Designing a minibinder against a Spirulina ComF family protein

The target, a ComF family protein from Spirulina (possibly a single domain of it): MTNWWYGLLRLILQGNCPLCDRTAEDLLCSSCLGKLEDCRHPHPYQQGKYFGVLRWGRYDGVLKRAIATMKYENHPELAELLGDELGQLWLSTTTRPLPKMTVVPLPMNPQKRAKRGFDQAELIARSFCDRTKLPCKPQGLLRARETQALFELNPQERKETLKNAFSLGKDFQKRLPRSPILLIDDIYTTGATVQEARRTLKRHQIQVAGVAVVATPQANMKSKTQSGKK

The starting design, a 79-residue minibinder: MSDDDREMRVYEALRRSPRYRERMERYIGPDAGVFHWYYPLWQVQQHMRRKGLDPLDPASLDRVADEDIDALLRELAAQ

The site on the target combined a largely nonpolar patch (Y45, G52, W90, M101, L182, A209), loops carrying Y50, P97, P99 and P180, and a helix with the positively charged R198, R199 and K202. The binder met it mainly through its first and third helices. Every structure here was modeled and every binding outcome predicted, with nothing measured in a lab. Each round was made from, and compared with, the best design so far.

Round one tried L41Q in the binder's third helix, where the leucine grazed target Q207. The substitution was computed to be unfavorable and was dropped. The glutamine found no lasting partner, and binder Y11 and Y38 each lost an interaction with target Y50. The leucine may have helped position its neighbors.

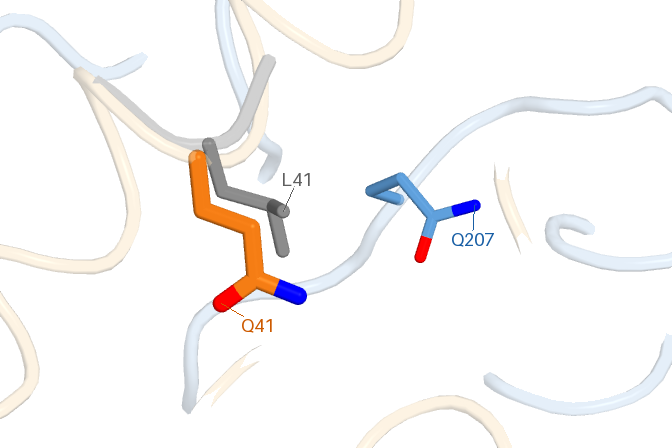
L41Q near target Q207, with the old side chain in gray, the new one in orange and the target in blue. Here and below, any dashes link polar atoms that lie close in one sampled model; the text goes by what most predictions agree on, which may be fewer bonds.

Round two made F35L in the same helix. The phenylalanine nestled among target Y45, G52, W90, P99, M101, L182, A209 and G210. The prediction was strongly unfavorable, so F35 stayed. The variant could not be placed reliably on the target. Leucine is also hydrophobic, which suggests that this pocket needed the size or flat shape of the ring.

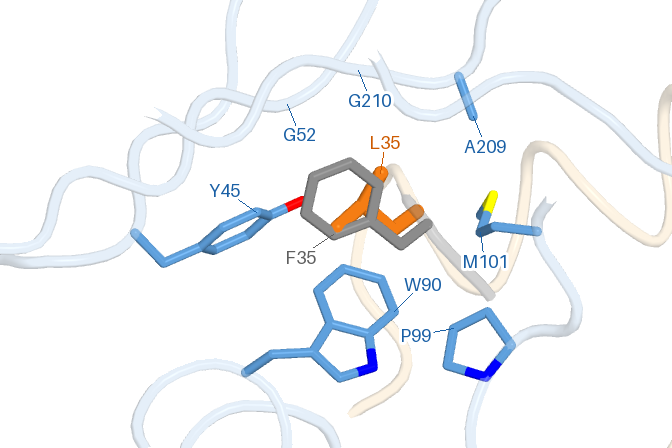
F35L among target Y45, G52, W90, P99 and M101.

Next came Q45A, at a third-helix glutamine that hydrogen-bonded to target Q207. It was computed to be unfavorable and set aside. Alanine made no stable contact, and its methyl group cannot form that bond, which probably accounts for the cost.

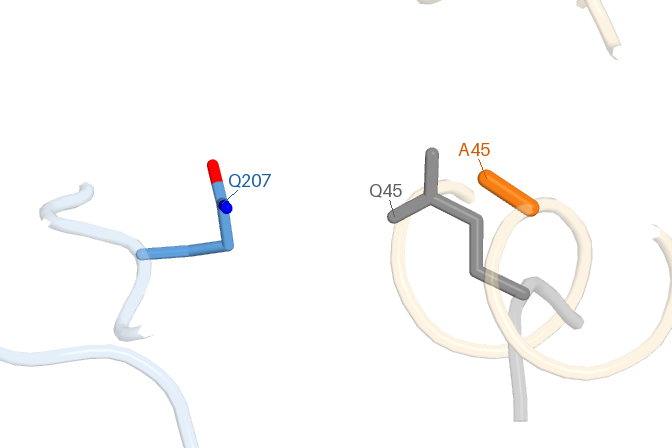
Q45A beside target Q207.

Round four paired E7K in the binder's first helix with L76G in its fifth. E7 formed a salt bridge with target K202, while L76 brushed target P97. Together they were computed to be highly unfavorable, and neither was kept. No dependable binding arrangement emerged. Lysine could have been repelled by the positive target helix, and glycine could have loosened the binder's own helix, but the effects could not be separated.

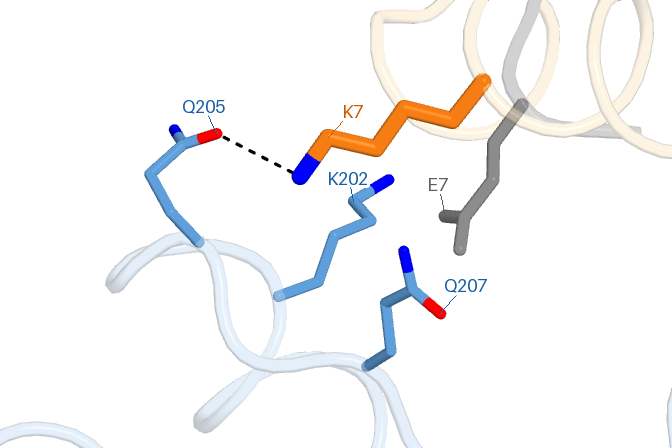
E7K with target K202, Q205 and Q207.

Round five returned to the binder leucine at the edge of target Q207, with L41I. The computed effect was unfavorable, and leucine remained. Isoleucine held no steady contact, and the rest of the interface was unchanged. Since both a polar and a nonpolar replacement fell short, leucine's particular shape may have mattered.

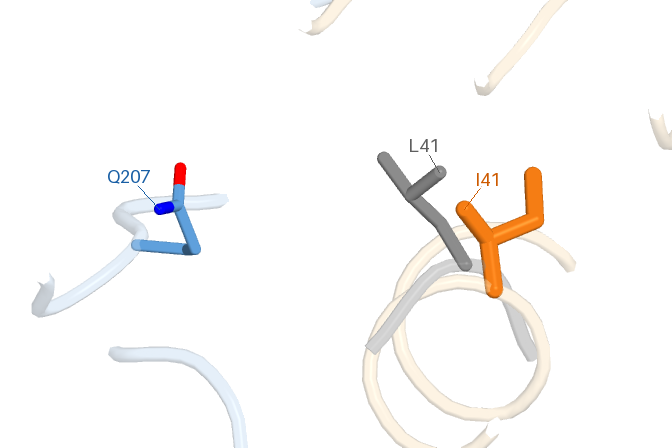
L41I beside target Q207.

In round six, R15N replaced a first-helix arginine that lightly touched target K49. This was predicted to be unfavorable and was discarded. Asparagine did not engage the target, and binder V34 lost its packing against target F51, although binder W42 gained contact with target S179. Asparagine's low preference for helices is one possible cause.

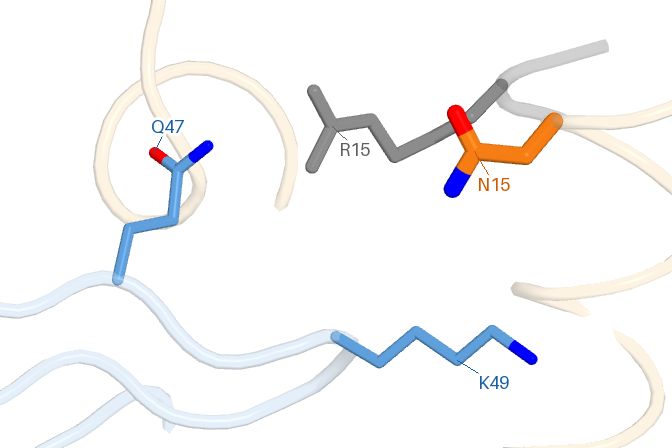
R15N with target Q47 and K49.

Round seven tested V34S in the third helix. The valine lay against target Q47, Y50 and F51, and its backbone hydrogen-bonded to Q47. The result was computed to be unfavorable, leaving valine in place. Serine hydrogen-bonded to Q47 but gave up the packing, and binder F35 lost touch with target P99. New polar contacts elsewhere apparently did not make up for the missing nonpolar surface.

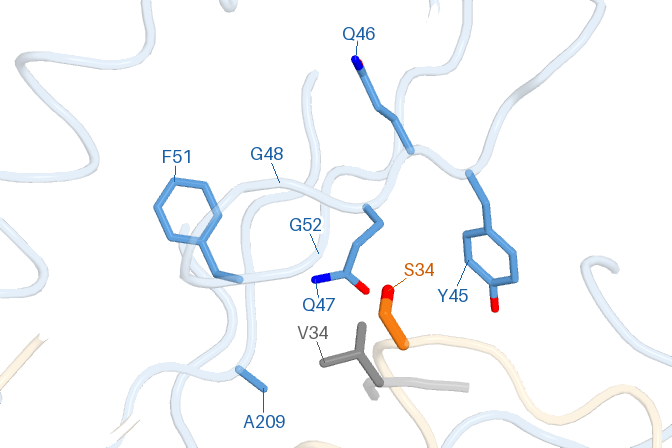
V34S with target Q46, Q47, F51 and G52.

Round eight made Y27F in the second helix, where the tyrosine skimmed target P97. It was computed to be about neutral and was not adopted. Phenylalanine touched P97 just as lightly, suggesting that the hydroxyl contributed little. Among other shifts, binder E7 traded its salt bridge to target K202 for simple packing.

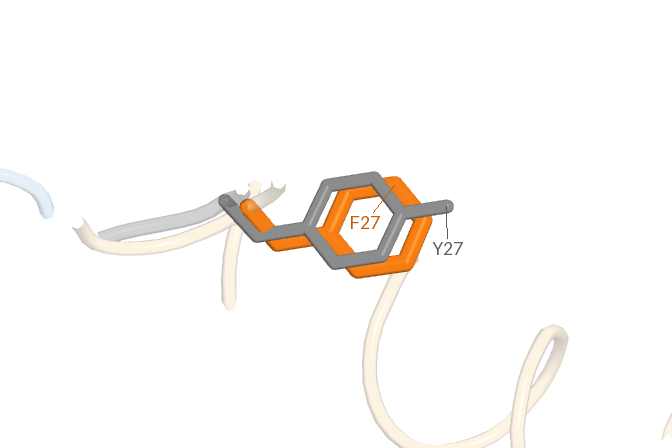
Y27F, with no target residue near enough to be drawn.

Round nine tried F35E, at the binder phenylalanine seated against target W90, M101 and L182. The substitution was computed to be very unfavorable and was abandoned. Modeling gave no trustworthy placement for the binder. Like leucine, glutamate lacks the ring, and burying its charge in a nonpolar pocket would probably add a further penalty.

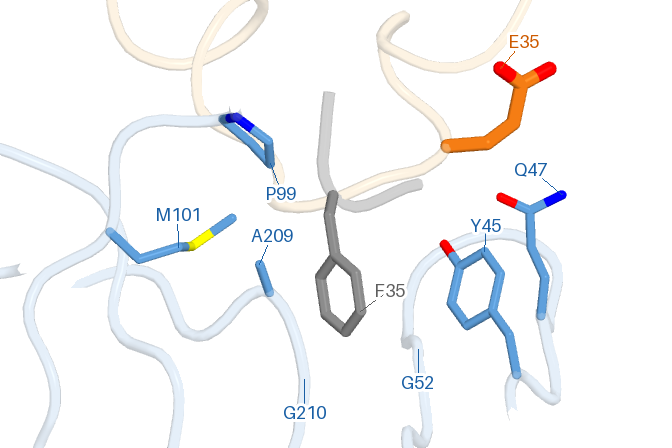
F35E laid onto the earlier design's pose, with target Y45, G52, P99 and M101.

Round ten introduced W42Y in the third helix, where the tryptophan rested on target R178 and P180. It was computed to be strongly favorable, and the variant became the best design so far. Tyrosine hydrogen-bonded to the backbone of target P177 and lay along P177, R178, S179, P180 and Q207. The smaller ring likely fitted this stretch more closely while putting a hydroxyl within reach of the backbone. The gain came despite the loss of binder E7's salt bridge to target K202 and binder Q79's packing against target K100.

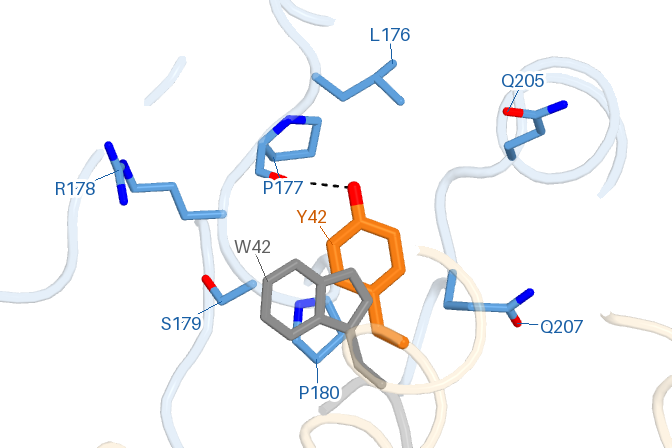
W42Y with target P177, R178, S179, P180 and Q207.

On that background, round eleven combined Y11M in the first helix with E75Q in the fifth. Y11 leaned on target Y50, and the backbone of E75 hydrogen-bonded to target K100. The pair was predicted to be strongly unfavorable, and both were reverted. Neither new residue kept a stable contact, and binder E12 and Y38 also let go of target Y50. A looser hold around Y50 is a plausible reason, though neither substitution was tested alone.

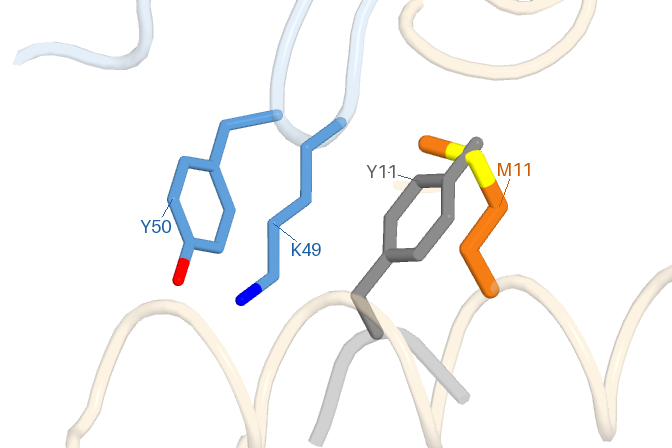
Y11M with target K49 and Y50.

Round twelve made G33E in the loop before the third helix, where the glycine had only glancing contact with target Q47. Computed to be unfavorable, it went no further. The glutamate merely brushed target T95. Binder Y11 and E12 lost contacts with the target's K49–Y50 loop, while binder D4 and D5 gained some. Glycine's flexibility may have helped the helices settle onto the site.

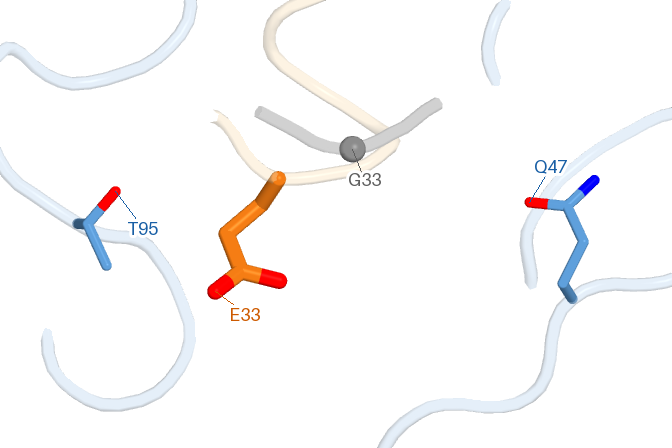
G33E with target Q47 and T95.

Round thirteen changed two third-helix residues with P40F and R49A. The proline had no regular contact with the target, and the arginine lay against target Q205. The combination was computed to be highly favorable, and both were carried forward. Neither new residue steadily touched the target, but the binder shifted position. Its D4 and E7 formed salt bridges with target R198, while its Y11 and E12 lost contacts with target Y50 and K49, respectively. Replacing a proline and adding an alanine may have made the helix more regular, but neither can be credited alone.

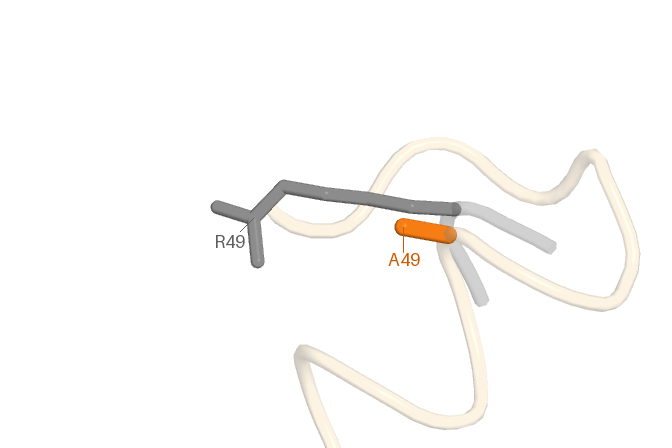
R49A, with the old binder laid onto the new pose and no target residue near enough to be drawn.

Round fourteen tried Y38F in the third helix. The tyrosine sat against target Y50, F51, G52 and A209, and hydrogen-bonded to Q47 and the backbone of F51. The prediction was favorable, so the substitution joined the best design so far. Phenylalanine kept the packing without those bonds, and binder D4 gained a hydrogen bond to target Q195. The hydroxyl's bonds perhaps had not repaid the cost of taking it out of water.

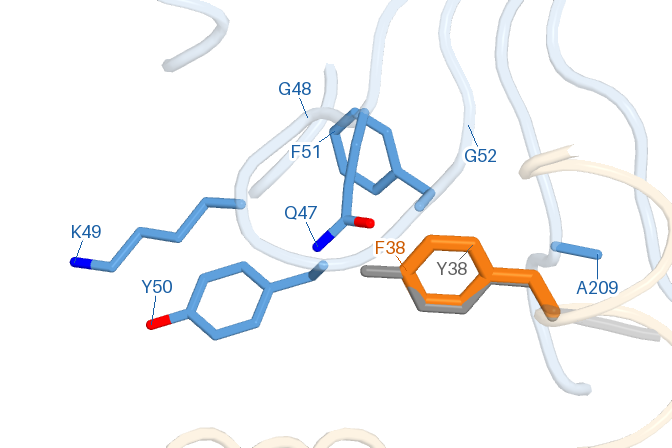
Y38F with target Q47, Y50, F51, G52 and A209.

Round fifteen paired Y11F in the first helix with A77I in the fifth. Y11 now touched and hydrogen-bonded to target Q47, and the backbone of A77 bonded to target R96. The computed effect was roughly neutral, and the pair was not kept. Both new residues only grazed those partners, while binder Y39 gained packing against target M101. The lost bonds may have been worth little, or been offset.

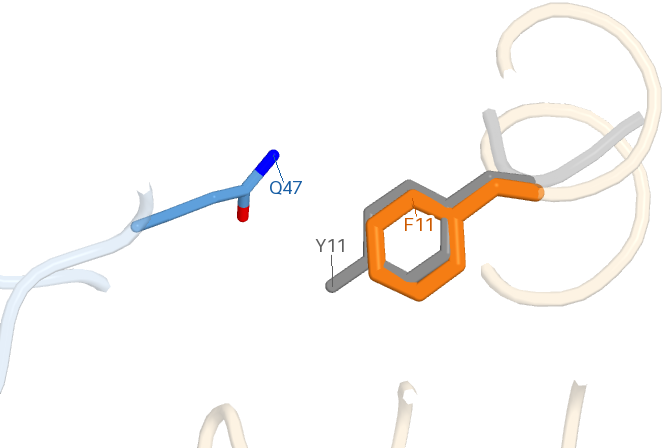
Y11F beside target Q47.

The best design overall carried Y38F, P40F, W42Y and R49A. Its predicted binding was far more favorable than the starting design's, and its interface was modeled with confidence.

Its sequence: MSDDDREMRVYEALRRSPRYRERMERYIGPDAGVFHWFYFLYQVQQHMARKGLDPLDPASLDRVADEDIDALLRELAAQ

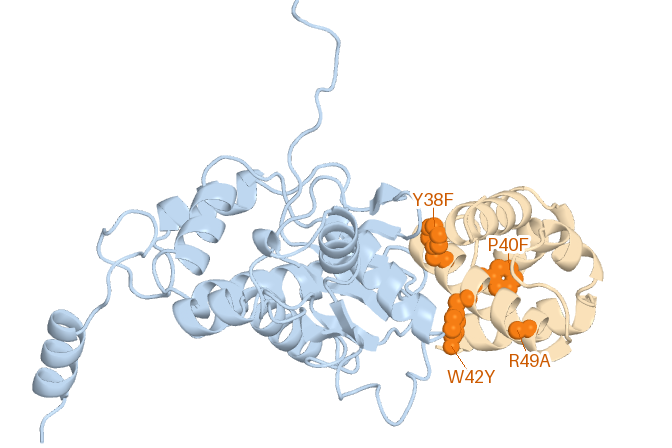
The whole final complex, with the target in pale blue, the binder in pale orange and the side chains changed by Y38F, P40F, W42Y and R49A as orange spheres.

Against this target, the predictions favored an interface built on aromatic residues in the binder's third helix. Position 35 needed phenylalanine in the pocket lined by target Y45, W90, M101 and L182. Position 38 did better with phenylalanine than tyrosine against target Y50 and F51, and position 42 did far better with tyrosine than tryptophan beside target P180 and Q207. Valine at 34 supplied neighboring packing, while phenylalanine at 40 and alanine at 49 helped as a pair, apparently indirectly. On the first helix, acidic residues at 4 and 7 complemented target R198, R199 and K202, and an aromatic ring at 11 looked safest, though it was only changed alongside other positions.

The predictions argued against a smaller or charged side chain at binder position 35, serine at 34, alanine at 45, and lysine at 7 combined with glycine at 76. They also favored keeping binder R15, G33 and L41, so a residue that hardly touched the target was not necessarily free to change.